The binder covers a patch on 3-deoxy-D-manno-octulosonate 8-phosphate phosphatase KdsC formed by a short helix, the loops on either side, and part of the N-terminal helix. All the structures and binding effects described here are computed predictions, and none has been measured.

Target sequence: MSDLTKRLQAVKLFAMDVDGILSDGQIIYDANGIETKAFYVQDGVGLKALKEQGIILAIITGRSSPMVARRADELGIDHVVQGRDDKFTALSALVDELGLSVSECMYMGDDLPDLKAVRESGVGVSVPNGCAETQAVADIVTIKSGGHGAVREVCEQLLKAKGAYDAFIAQYI

Starting design, a 69-residue minibinder: MTRREFNRAAEFYAAALLEKVKRRGPDARPQFRAMLRRKGFSEELIREVFRRFRPKHRAWRARNGLHDQ

From the binder's first helix, Phe12, Tyr13 and Ala16 rest against the target helix bearing Ala132, Glu133 and Ala136, while Lys20, Arg23 and Arg24 make polar contacts around its end. The binder's Phe32, Met35, Lys39 and Phe41, from the second helix and following loop, meet the same target helix.

## Mutant 1

The binder's Arg24 hydrogen-bonds to the backbone of target Asp139. Is the predicted effect of R24L on affinity positive, negative, or null?

Positive, and large. Leu24 packs against target Leu4 and Asp139, and binder Arg23 gains hydrogen bonds to the backbone of target Ser121 and Gly122. A nonpolar side chain probably suits the spot beside Leu4. R24L is carried forward.

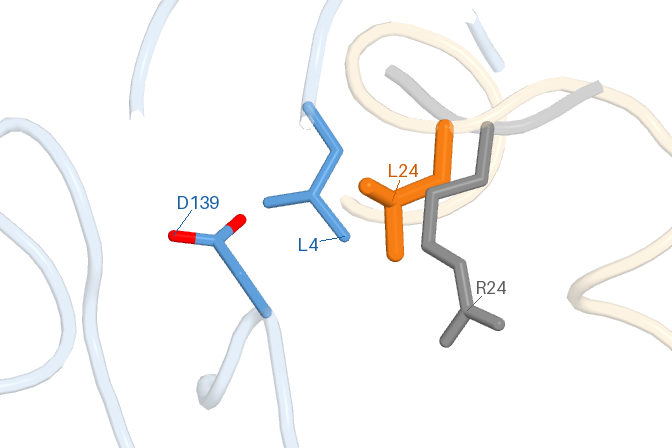
R24L beside target Leu4 and Asp139, with the old side chain gray, the new one orange and target residues blue. The close-ups each come from a single predicted structure, whose polar contacts are dashed; only those that persist from model to model count as bonds in the text.

## Mutant 2

Binder Arg4 has no lasting target contact, while Met35 touches target Gln135 and Ala136. Is the R4A, M35F mutant predicted to gain or lose affinity compared with the best design so far?

It loses predicted affinity and is set aside. Phe35 also reaches target Ala132, and binder Phe12 meets target Leu115. However, binder Phe41 leaves Ala132, and binder Tyr13 and Lys39 lose hydrogen bonds to the target backbone. In this setting, the ring may disturb its neighbors.

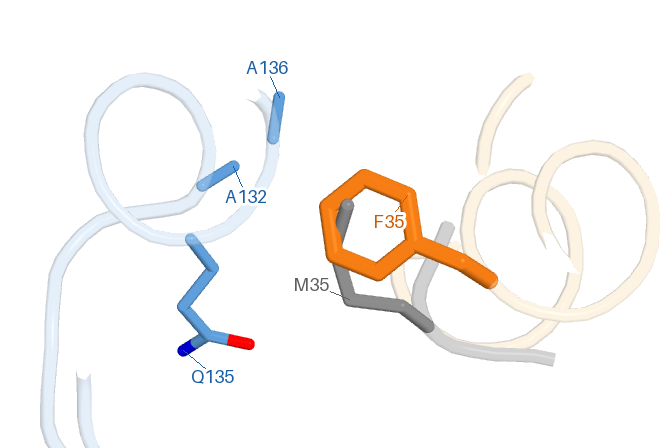
M35F with target Ala132, Gln135 and Ala136.

## Mutant 3

Binder Arg23 forms a salt bridge with target Asp139, bonds to the backbone of Ser121 and Gly122, and lies against the like-charged Arg7. Binder Phe32 touches target Ala136. After R23K and F32W, how well is this binder expected to bind?

Far less well than before. No reliable bound arrangement emerges, so contacts cannot explain the result. Lysine offers fewer hydrogen bonds and tryptophan needs more room, and either could matter.

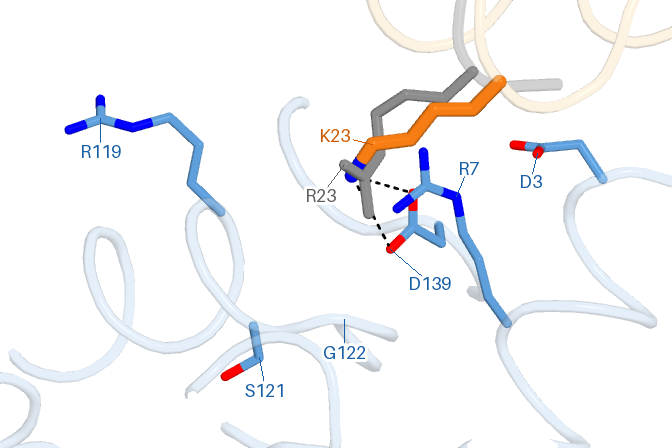
R23K with target Arg7, Ser121, Gly122 and Asp139.

## Mutant 4

Binder Tyr13 covers target Ala132, Glu133 and Ala136 and bonds to the Glu133 backbone, while Arg23 pairs with target Asp139. Weaker or stronger in the prediction: the binder with Y13N and R23W?

Much weaker, as modelled, with an uncertain position on the target. Losing the aromatic ring, the salt bridge or both may be responsible.

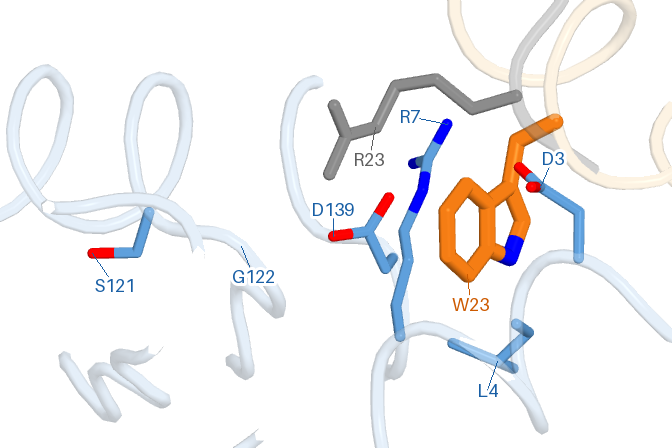
R23W laid onto the earlier design's pose, near target Leu4, Arg7 and Asp139.

## Mutant 5

Binder Phe12 rests on target Glu133, and Lys20 bonds to the backbone of target Gln135, Ala136 and Ala138. If the F12P, K20R mutant were made, would it lose grip on the target?

Yes, its grip is predicted to loosen greatly. There is no dependable complex to inspect. Proline may distort the first helix, or arginine may fit poorly where lysine meets the target backbone.

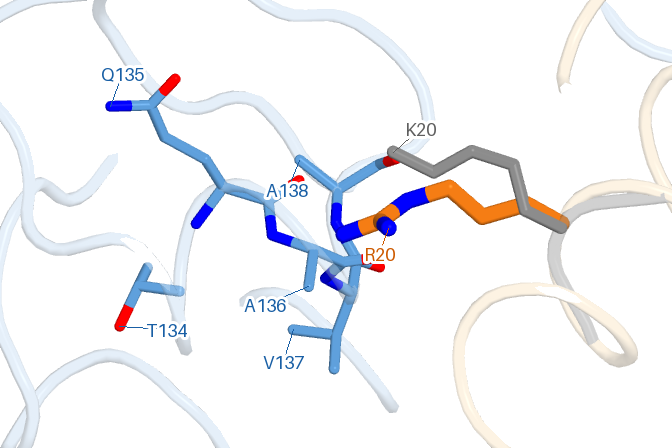
K20R laid onto the earlier design's pose, near target Gln135, Ala136 and Ala138.

## Mutant 6

Neither Arg4 in the binder's first helix nor Ala59 in its third keeps contact with the target. Is the computed effect of R4E with A59R on affinity positive, negative, or null?

Essentially null. Glu4 and Arg59 also stay off the interface, which probably explains why the changed charges matter little. Neither is kept.

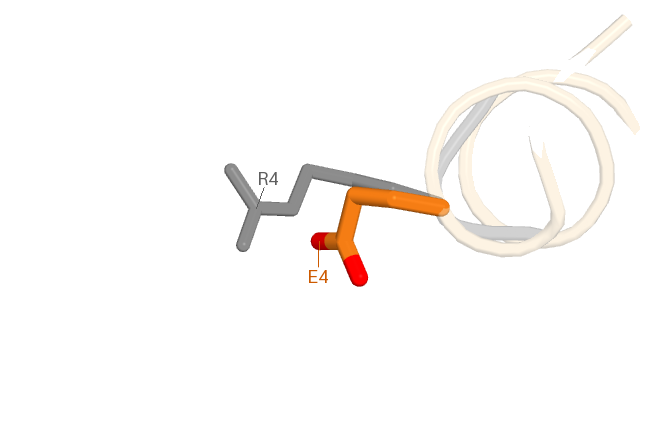
R4E, with no target residue near enough to draw.

## Mutant 7

Binder Met35 lies against target Gln135 and Ala136. With M35F alone, does the binder gain or lose predicted affinity?

It loses predicted affinity, so the R24L design remains the best so far. Phe35 adds target Ala132, and binder Lys20 settles against target Ala136. Again binder Phe41 leaves Ala132, and Tyr13 and Lys39 lose their bonds to target Glu133 and Gly130. M35F is thus enough to produce the setback of mutant 2, perhaps by crowding these particular neighbors.

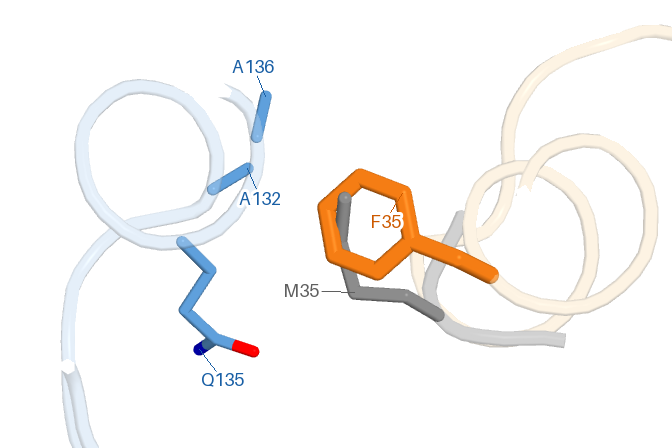
M35F beside target Ala132, Gln135 and Ala136.

## Mutant 8

Binder Glu19 has no persistent target contact, while Lys39 touches target Ala132 and bonds to the Gly130 backbone. After E19H and K39Q, how well is this binder expected to bind?

Probably better than before. His19 packs against target Arg119 and Val137 and bonds to the Val137 backbone. Gln39 keeps Ala132 but releases Gly130, and binder Phe12 reaches target Leu115. The histidine's contacts are a plausible cause, though neither substitution is tested alone. Both are carried forward.

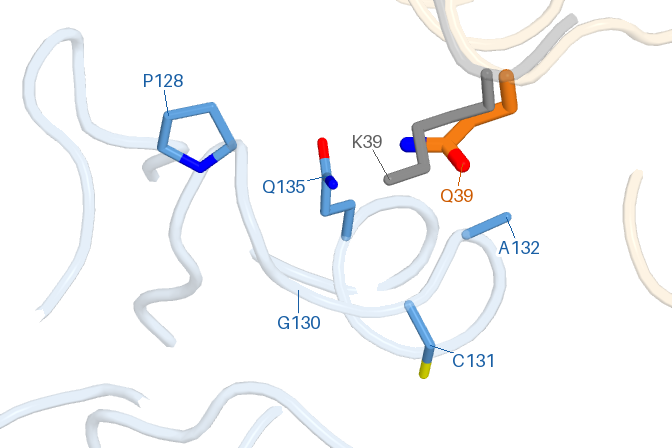
K39Q with target Pro128, Gly130 and Ala132.

## Mutant 9

Binder Arg4 still sits away from the interface. Weaker or stronger in the prediction: the binder with R4A?

Neither, as modelled binding is about the same. Ala4 finds no stable partner either, suggesting that this position contributes little. The best design so far keeps Arg4.

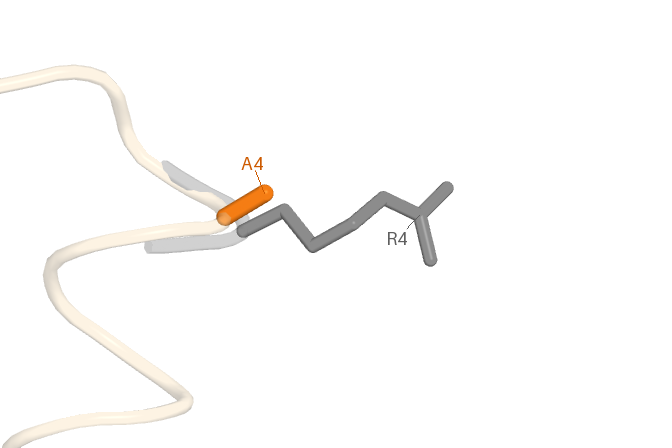
R4A, with no target residue within drawing range.

## Mutant 10

Binder Arg23 bonds to target Ser121, Gly122 and Asp139, and Leu24 rests on target Leu4 and Asp139. If the R23V, L24V mutant were made, would it lose grip?

Yes, its grip is expected to loosen. Val23 touches target Leu4, Arg7 and Asp139 and makes a backbone-to-backbone hydrogen bond with Leu4, but the arginine's polar contacts disappear. Val24 only grazes its partners. Binder His19 loses its packing, and Phe12 trades target Leu115 for Val137. Valine may be too short to do either original residue's job.

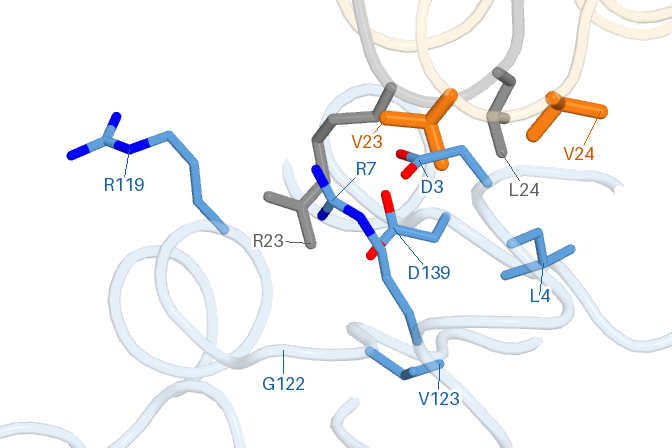
R23V and L24V with target Leu4, Arg7 and Asp139.

## Mutant 11

Binder Tyr13 spans target Ala132, Glu133 and Ala136 and bonds to the Glu133 backbone. Is the predicted effect of Y13L on affinity positive, negative, or null?

Negative. Leu13 merely brushes Ala136, and the hydrogen bond is gone. A broad ring probably covers this alanine-rich surface better than a shorter, branched side chain.

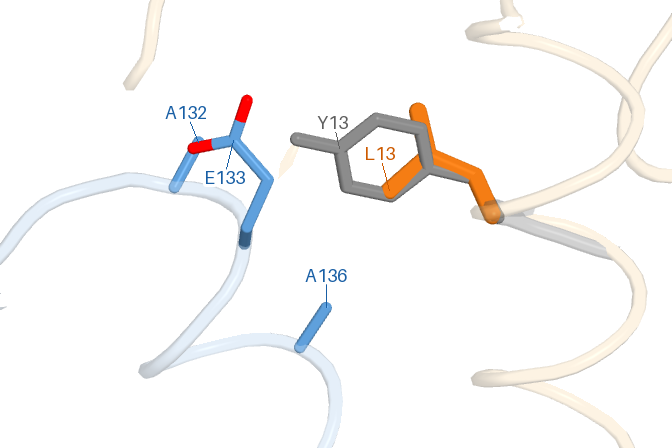
Y13L with target Ala132, Glu133 and Ala136.

## Mutant 12

In the best design so far, which carries His19, Leu24 and Gln39, Met35 touches only target Ala136 and Arg4 has no steady partner. Does adding R4A and M35F gain or lose predicted affinity?

It gains predicted affinity, and both are kept. Phe35 covers target Ala132, Gln135 and Ala136, while binder Lys20 adds packing against target Ala136 and Val137. Since R4A alone changes little, Phe35 is the likely cause.

The same pair fares worse in mutant 2, before E19H and K39Q. Perhaps the ring costs less once there is no Lys39 hydrogen bond to disrupt. A substitution's value can depend on the residues around it.

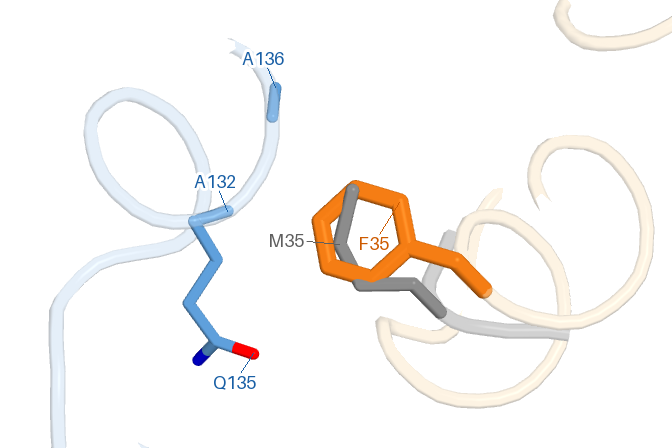
M35F against target Ala132, Gln135 and Ala136.

## Mutant 13

Binder Phe12 touches target Leu115 and Glu133, while Arg23 engages target Arg7, Ser121, Gly122 and Asp139. After F12M and R23K, how well is this binder expected to bind?

Far less well than before. Met12 loses Leu115, and Lys23 keeps the salt bridge but misses Gly122. Binder His19 and Lys20 also lose bonds to target Val137 and Gln135, respectively. Positive charge alone may be insufficient at position 23, although F12M could contribute too.

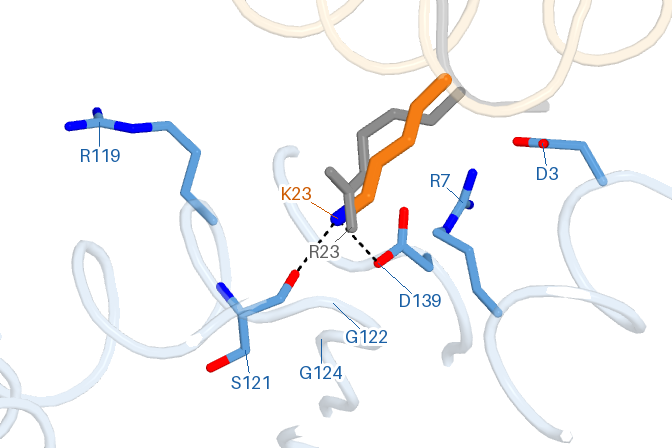
R23K near target Arg7, Ser121, Gly122 and Asp139.

## Mutant 14

Binder Tyr13 lies across target Ala132, Glu133 and Ala136, and Leu24 meets target Leu4 and Asp139. Weaker or stronger in the prediction: the binder with Y13E and L24A?

Much weaker, as computed, with no trustworthy placement from which to read contacts. Glu13 might repel target Glu133, and alanine offers Leu4 less nonpolar surface.

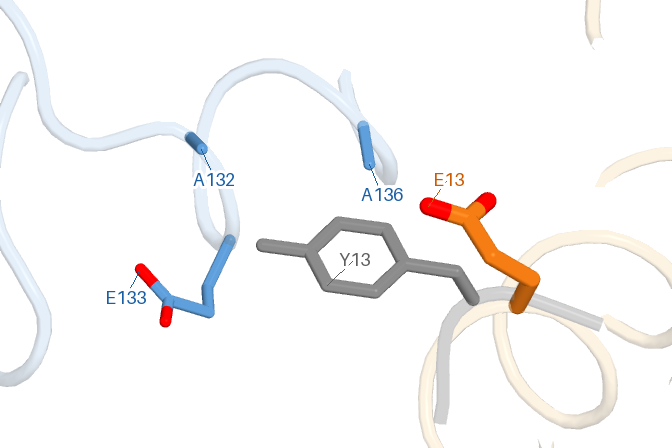
Y13E with target Ala132, Glu133 and Ala136.

## Mutant 15

Binder Arg23 links the target loops at Ser121, Gly122 and Asp139, and Phe35 covers target Ala132, Gln135 and Ala136. If the R23L, F35M mutant were made, would it lose grip?

Yes, its predicted grip loosens sharply. Leu23 touches target Asp3, Leu4, Arg7 and Asp139 without polar bonds. Met35 gives up Ala132, which binder Phe41 regains, while binder His19 and Phe12 lose target Arg119 and Leu115. Nonpolar packing seems a poor replacement for arginine's bonds, but removing the Phe35 ring probably costs something as well.

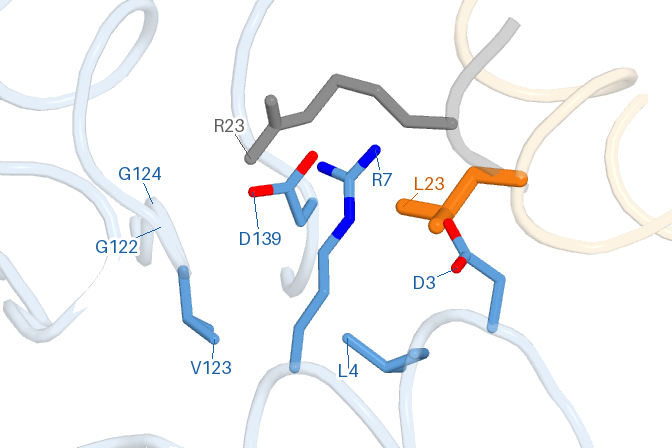
R23L with target Asp3, Leu4, Arg7 and Asp139.

## Mutant 16

Binder Tyr13 sits on target Ala132, Glu133 and Ala136. Binder Lys20 bonds to the backbone of target Gln135 and Ala138 and touches Ala136 and Val137. Is the predicted effect of Y13R with K20I on affinity positive, negative, or null?

Strongly negative. The complex is too uncertain to reveal new contacts. Isoleucine's side chain cannot donate hydrogen bonds and arginine lacks tyrosine's ring, so either may be responsible.

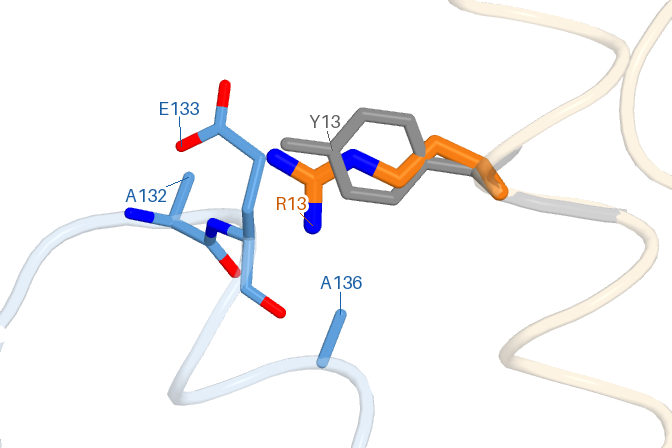
Y13R laid onto the earlier design's pose, near target Ala132, Glu133 and Ala136.

## What the predictions favor

The best design overall is mutant 12, which carries R4A, E19H, R24L, M35F and K39Q. It has a confidently modelled interface and is predicted to bind far better than the starting design.

Final sequence: MTRAEFNRAAEFYAAALLHKVKRLGPDARPQFRAFLRRQGFSEELIREVFRRFRPKHRAWRARNGLHDQ

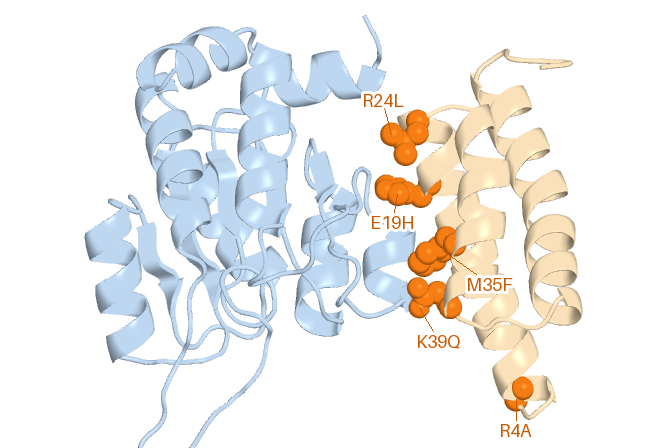
The final complex, with the target pale blue, the binder pale orange and side chains that differ from the start as orange spheres.

Over the target helix from Ala132 to Ala136, the predictions favor broad packing from binder Phe12, Tyr13 and Phe32, alongside the small Ala16. Of these, only Tyr13 is tested alone. Phe35 is favored with His19 and Gln39, but disfavored with Glu19 and Lys39.

Around the end of that helix and the nearby loops, they favor side chains that hydrogen-bond to exposed backbone: binder His19, Lys20 and Arg23, the last also pairing with target Asp139. Beside target Leu4, they clearly prefer leucine to arginine at binder position 24.

They argue against removing the Tyr13 ring, shortening Leu24, or replacing Phe12, Lys20 or Arg23, although most of that evidence comes from paired substitutions. The changes at binder positions 4 and 59, away from the interface, make little predicted difference.